The target is a DUF4286 domain-containing protein from Marinilabiliaceae.

Target sequence: MFVFNTTFVIQASKFQQWEQWLNNTYKPLTKNMIPMCDIGTYEVMTSENKDERTVSVQCKVSTPSDLETIHKQSPMVLGQMSSEFGQDVLYFSTILKSL

Starting nanobody, numbered sequentially along the chain: QVQLVETGGGLVQPGGSLRLSCTASGFTSSPPYMRWVRQAPGKGLEWLSGIFVRYNFKTYADSVKGRFTISRDNAKNTLYLQMNSLQPDDTAVYFCAADVIDDDGDFWDIEQKKYWGQGTQVTVSS

The two are predicted to dock like this:
């Protein structure tokens, strides 16, 4: 089991627009790329900064081939997001393997 | 050697339509993502629409959804933007852009390169 995790830091004033992007672009496109992926979305409980919200989006895949697909396509998908949101949404990705 | 060339701009009356074209050349393989961006006078760049070419997956900014349609002719390496119901605030220079993934065989080191056309002027005026 592999997880392609992306952590987003979203300006609170843009959160509704970003959530629409997540549901209307990121999730459908990722399912198109990897039909069997399981996508979990979690808000990170940091509580210290009300001007920003932090969300972990985890794409769970079962094969190295599916992991490679999402890893290689991620810069385009997240690049499209950055074209839409600029500096109002920041992100970084990490790859996890089950023990 | 890589080149993106936009055509099809011009003067149109409010409510009118235009179709922009962007012909890509010099790429070793088809760019995986192509998009349209505009810049109105005195303003920054505004992303309008993009297409994830392999998946034929199209996205639109809320400001143009329902009025603009992106499409691509893969045989001609040409990206299109059909613009309908144009209004004066659509007046801008319209750019085509392409994103390429530079994967040198290192799983962990992926570089994205961006290429831009020179733009085509669209003016919506009575």
């Amino acid at each position: 089991m592999f997880v392609f995790n992306t952590t987003f830091v979203i300006q609170a004033s843009k959160f509704q627009q970003w959530e629409q992007w997540l549901n209307n672009t990121y999730k459908p496109l990722t399912k198109n790329m990897i039909p069997m992926c399981d996508i979990g979305t979690y808000e990170v409980m940091t509580s210290e900064n009300k001007d920003e919200r932090t969300v972990s989006v985890q794409c769970k895949v079962s094969t190295p081939s599916d992991l490679e697909t999402i890893h290689k396509q991620s810069p385009m998908v997240l690049g499209q997001m950055s074209s839409e949101f600029g500096q109002d949404v920041l992100y970084f990705s990490t790859i996890l393997k089950s023990l | 050697q890589v080149q993106l060339v936009e055509t099809g701009g011009g003067l149109v009356q409010p409510g009118g339509s235009l179709r922009l074209s962007c012909t890509a050349s010099g790429f070793t393989s088809s760019p995986p993502y192509m998009r349209w961006v505009r810049q109105a006078p005195g303003k920054g760049l505004e992303w309008l629409s993009g297409i994830f070419v392999r998946y034929n997956f199209k996205t639109y900014a809320d400001s143009v959804k329902g009025r603009f349609t992106i499409s691509r002719d893969n045989a001609k390496n040409t990206l299109y933007l059909q613009m309908n119901s144009l209004q004066p605030d659509d007046t801008a220079v319209y750019f085509c852009a392409a994103d390429v993934i530079d994967d040198d065989g290192d799983f962990w080191d992926i570089e994205q390169k961006k290429y831009w056309g020179q733009g085509t002027q669209v003016t919506v005026s009575s």

All structures and outcomes here come from computation, not from laboratory measurement.

Q: The binder's Tyr55, in CDR2, rests against target residues Leu29, Asn32 and Met33. What does Tyr55His do?

A: The modelled interaction gets much weaker, and no reliable pose emerges. Histidine is probably too small and polar to cover the leucine and methionine as tyrosine does.

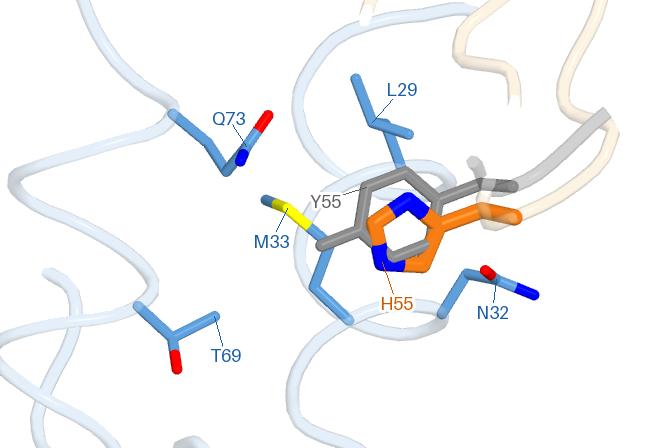
Tyr55His, with the old side chain gray, the new one orange and target residues, including Leu29, Asn32 and Met33, blue. These views use one predicted model apiece and draw its polar contacts as dashes; the discussion ignores those that don't recur across predictions.

Q: Nearby, the binder's Phe57 lies on Thr25, Pro28 and Leu29 of a target helix. How does Phe57Gly fare?

A: It comes out far behind in the prediction, with the binder's placement uncertain. Glycine likely leaves this helical face uncovered and loosens the loop.

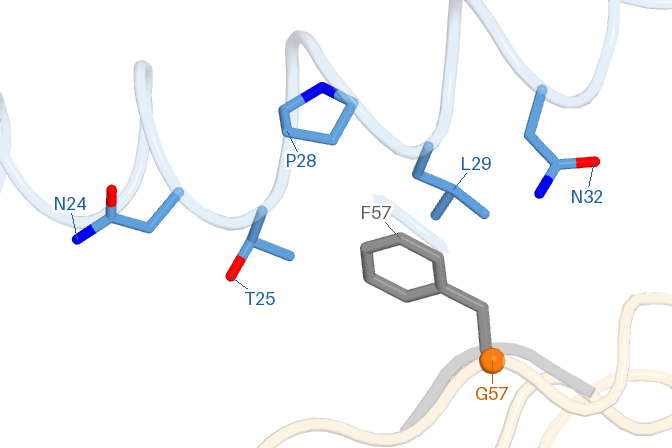
Phe57Gly, laid onto the earlier pose, beside target Thr25, Pro28 and Leu29.

Q: In CDR3, Ile110 contacts the target's His71 and Lys72. What follows from Ile110Pro?

A: A much weaker modelled interaction follows, without a dependable pose. Proline restricts the backbone and lacks an amide hydrogen, so it may distort the loop.

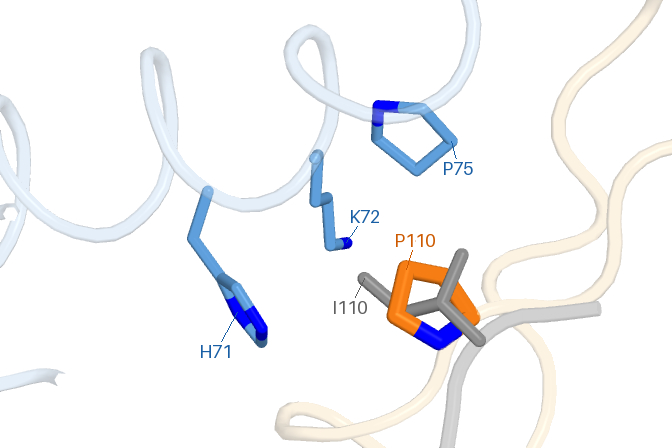
Ile110Pro beside target His71, Lys72 and Pro75.

Q: Tyr55Ile replaces the binder's ring over target Leu29, Asn32 and Met33 with a branched hydrocarbon. What happens?

A: The design falls far behind in the prediction and finds no convincing placement. Hydrophobicity alone seems insufficient here without tyrosine's reach, flat ring or hydroxyl.

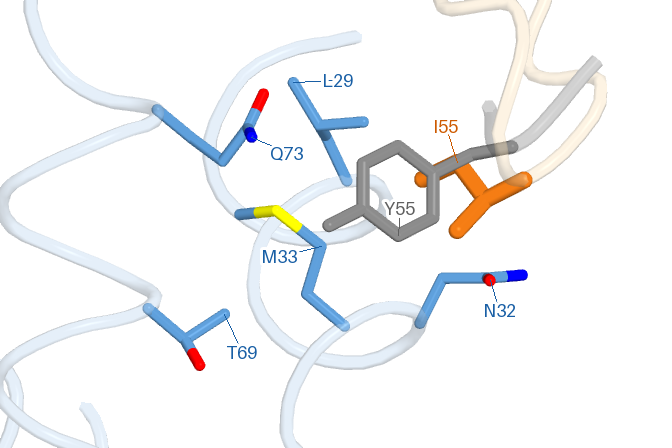
Tyr55Ile beside target Leu29, Asn32 and Met33.

Q: Tyr33 in CDR1 leans on the target's Met76 and Gln80. What is the effect of Tyr33Asn?

A: The modelled interaction weakens sharply, leaving the pose unresolved. Aromatic rings pair well with methionine, and short, polar asparagine probably cannot supply that surface.

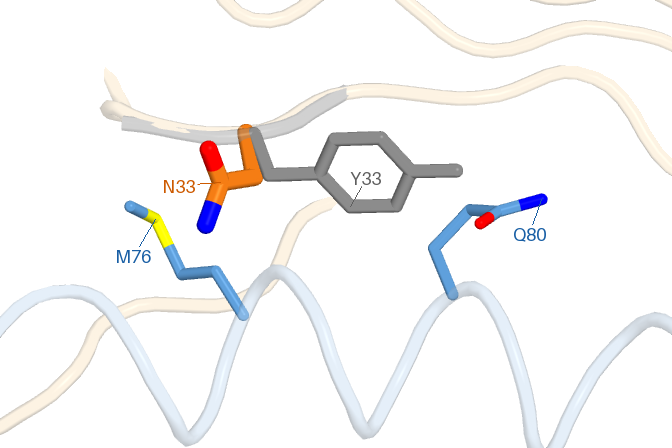
Tyr33Asn, laid onto the earlier pose, beside target Met76 and Gln80.

Q: Its neighbour in the binder, Pro32, also sits against target Met76. What does Pro32Gly do?

A: It comes out far ahead in the prediction and becomes the working design. Gly32 only grazes Met76, so its own contacts do not explain the gain. Removing proline's bulk or rigidity may let CDR1 settle more comfortably.

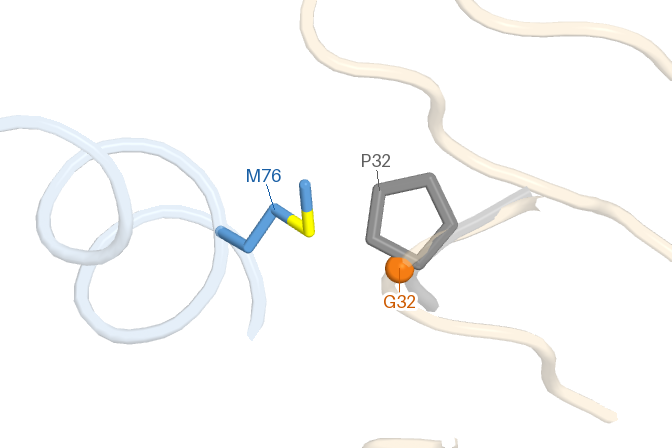
Pro32Gly beside target Met76.

Q: The binder's Tyr55 now reaches target Gln73 as well as Leu29, Asn32 and Met33. How does Tyr55Thr compare?

A: The modelled interaction gets weaker. Thr55 keeps only the contact with Leu29, presumably because it is too short to span the patch.

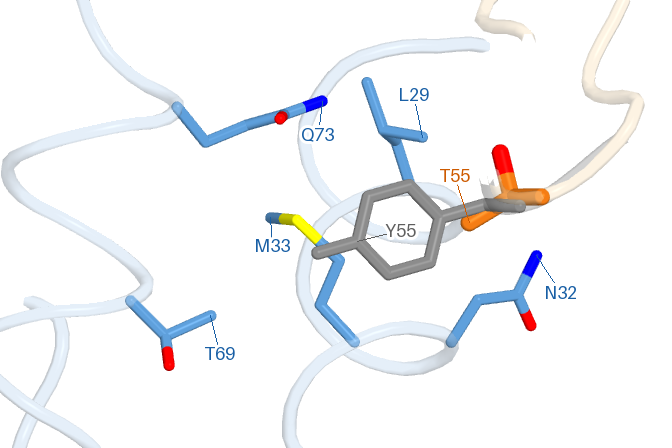
Tyr55Thr beside target Leu29, Asn32, Met33 and Gln73.

Q: In CDR3, Ile101 touches target Met76, while Gln112 touches target Pro75 and Met76 and hydrogen-bonds to the latter's backbone. What about Ile101Ala/Gln112Ile?

A: The pair lands far behind in the prediction. Ala101 hardly reaches Met76, and Ile112 keeps both neighbours but loses the hydrogen bond. The framework's Trp47 also parts from target Gln80, Ser83 and Glu84. The binder may have shifted, but this design cannot separate the two changes.

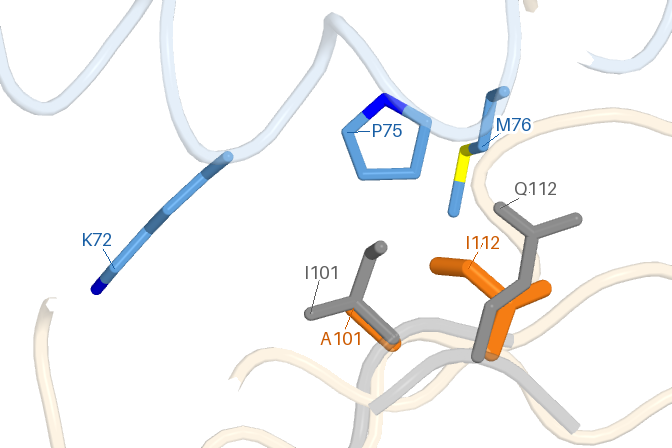
Ile101Ala/Gln112Ile beside target Lys72, Pro75 and Met76.

Q: Tyr55Arg puts a long, charged side chain where the binder meets target Leu29, Asn32, Met33 and Gln73. How does it fare?

A: The modelled interaction is much weaker, with no trustworthy pose. Charge probably suits this partly hydrophobic patch poorly. Together with histidine, isoleucine and threonine, arginine points to a need for a large, neutral aromatic ring.

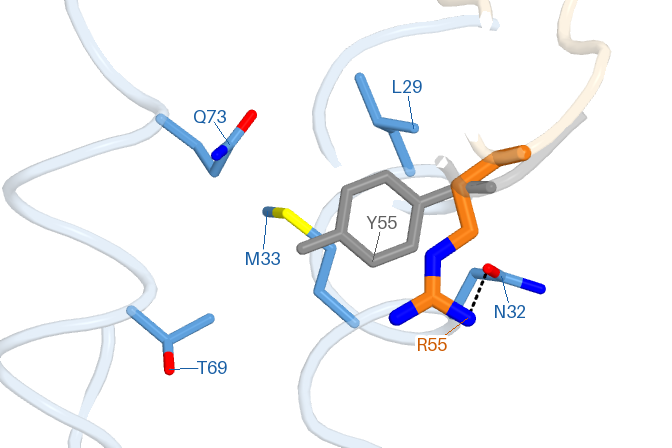
Tyr55Arg beside target Leu29, Asn32, Met33 and Gln73.

Q: Trp108 in CDR3 lies against Ile95, on a target strand. What does Trp108Phe do?

A: This design comes out behind in the prediction. Phe108 merely brushes target His71 and Ile95, suggesting that the smaller ring fills the space or supports the loop less well.

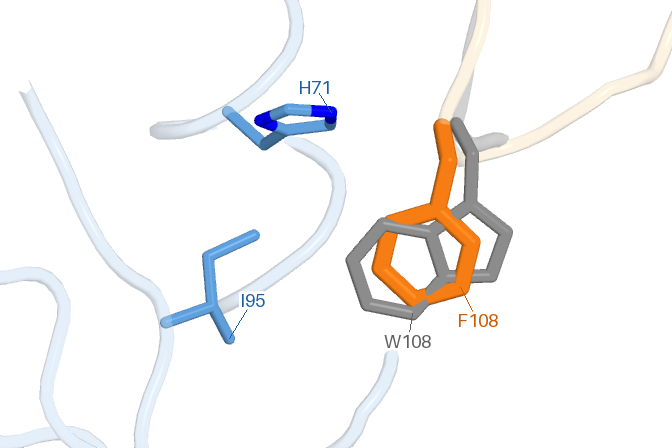
Trp108Phe beside target His71 and Ile95.

Q: The binder's Gly32 makes only glancing contact with target Met76. What happens with Gly32Trp?

A: The modelled interaction gets much weaker, and the binder cannot be placed with confidence. Since glycine outdoes both proline and tryptophan, this position probably needs smallness or backbone freedom.

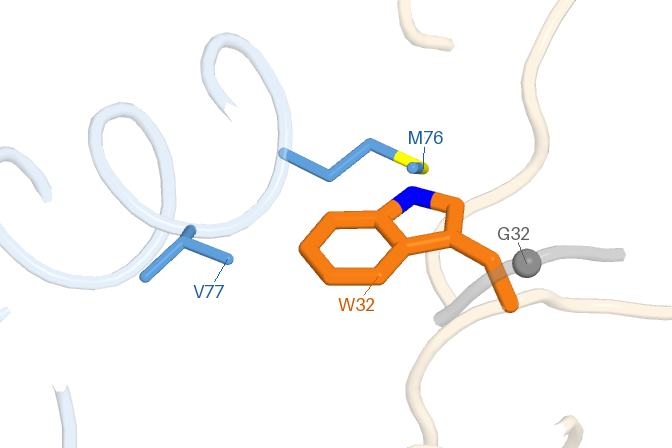
Gly32Trp beside target Met76 and Val77.

Q: The binder's Ile110 still contacts target His71 and Lys72. How does Ile110Pro fare with Gly32 in place?

A: Again it trails far behind in the prediction, with no settled pose. The change in CDR1 apparently cannot offset lost packing or a distorted CDR3.

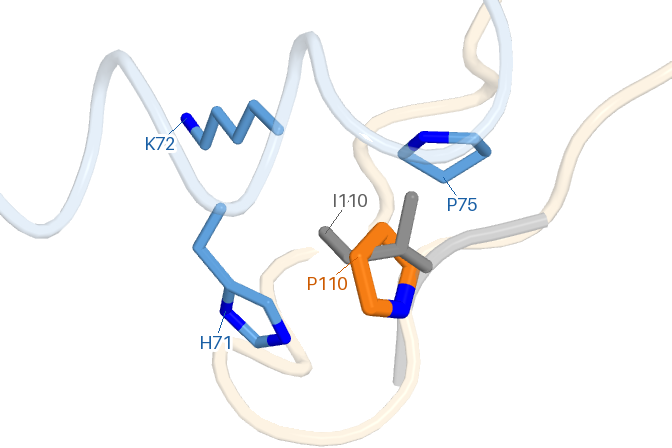
Ile110Pro near target His71, Lys72 and Pro75.

Q: Neither Lys58 in CDR2 nor Gly105 in CDR3 touches the target consistently. What does Lys58Pro/Gly105Ser do?

A: The modelled interaction gets stronger, and both changes enter the working design. Neither new residue makes lasting contact. Elsewhere, binder Thr59 gains target Gln80 and binder Ile110 gains target Pro75, while binder Asp103 loses its salt bridge to target Lys72 and binder Trp108 eases off target Ile95. Altered loop shapes may be responsible, though neither change can be credited alone.

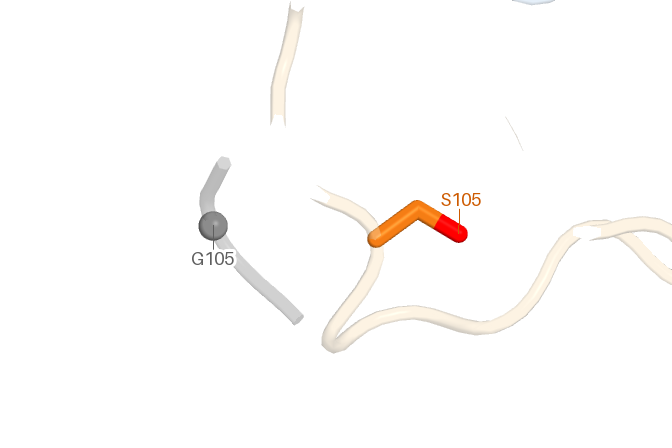
Gly105Ser, with the old binder laid onto the new pose and no target residue close enough to draw.

Q: The binder's Trp108 now only skims target His71 and Ile95. What is the effect of Trp108Pro?

A: The design drops far behind in the prediction, and its pose is uncertain. Such light contacts hardly explain the loss. Tryptophan may brace CDR3, or proline may bend the backbone beside the binder's Phe107, which hydrogen-bonds to target His71.

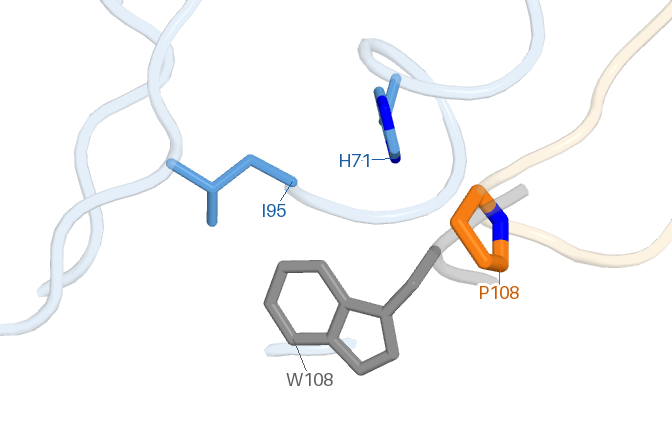
Trp108Pro beside target His71 and Ile95.

Q: In the working design, Gln112 has just faint contact with target Pro75 and Met76. What does Gln112Ile do by itself?

A: It comes out ahead in the prediction and is kept. Ile112 settles against Pro75, a plausible hydrophobic match. Binder Tyr55 gains a backbone hydrogen bond with target Asn32, and binder Ile101 reaches target Lys72. This casts suspicion on Ile101Ala in the earlier pair, although the surrounding design has since changed.

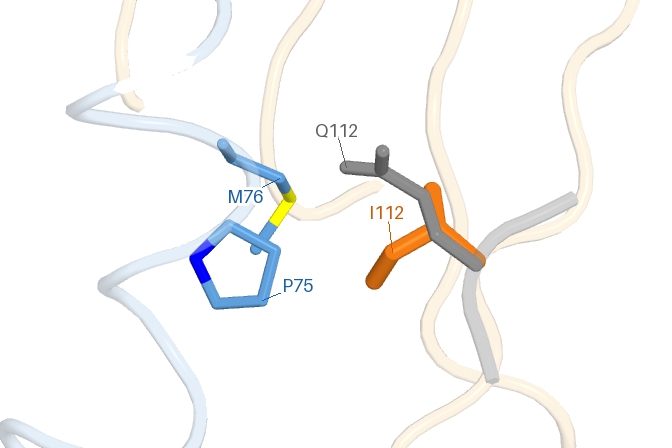
Gln112Ile beside target Pro75 and Met76.

Q: Asp99 in CDR3 sits against target Met76. What happens when Asp99Lys reverses its charge?

A: The modelled interaction becomes much weaker. Lys99 scarcely meets target Met76 and Gly79, and the hydrogen bond between binder Tyr55 and target Asn32 disappears. The longer, positive side chain may fit poorly at the base of CDR3 and shift the binder.

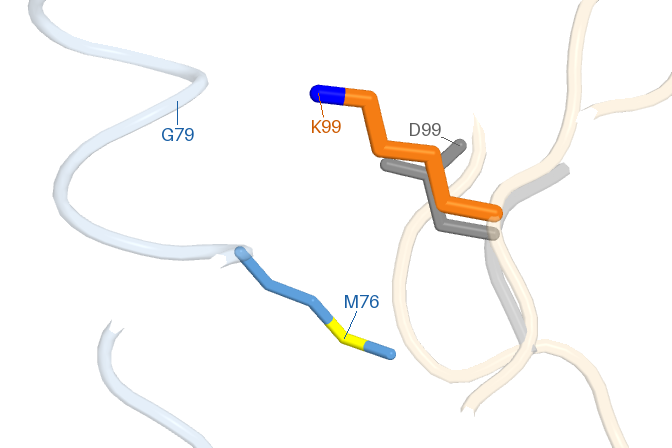
Asp99Lys beside target Met76 and Gly79.

The best design overall carries Pro32Gly/Lys58Pro/Gly105Ser/Gln112Ile and comes out far ahead of the start in the prediction, with a confidently modelled interface.

Its sequence: QVQLVETGGGLVQPGGSLRLSCTASGFTSSPGYMRWVRQAPGKGLEWLSGIFVRYNFPTYADSVKGRFTISRDNAKNTLYLQMNSLQPDDTAVYFCAADVIDDDSDFWDIEIKKYWGQGTQVTVSS

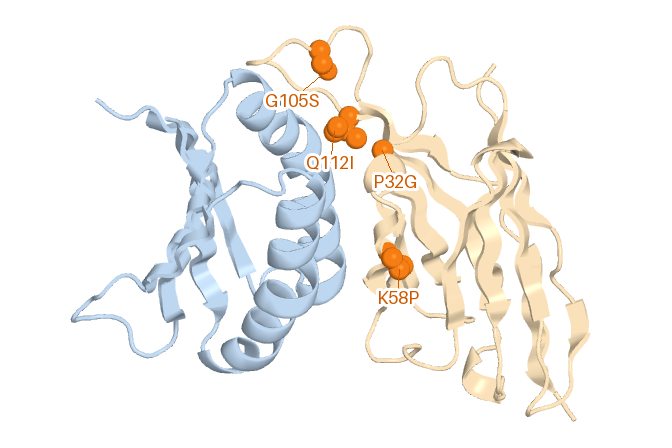
The whole final complex, with the target pale blue, the binder pale orange and side chains that differ from the start as orange spheres.

The predictions favor a binder that covers this target's helices with aromatic and hydrophobic side chains. In CDR2, Phe52, Tyr55 and Phe57 gather around target Leu29, with tyrosine preferred to every alternative tried at 55. The binder's Tyr33, Phe52, Asp99 and Ile101 surround target Met76, and its Ile110 and Ile112 provide branched hydrophobic cover for target His71, Lys72 and Pro75. Binder Trp47 meets target Gln80, Ser83 and Glu84, and binder Phe107 spans target Leu67, Glu68, His71 and Ile95, though these two, like Phe52, are never varied.

Within the binder's loops, the predictions also favor glycine at 32, tryptophan at 108, and Pro58 together with Ser105, all with little or no direct contact. They argue against shrinking the aromatics at 33, 55, 57 or 108, adding bulk at 32, placing a positive charge at 55 or 99, and putting proline at 108 or 110.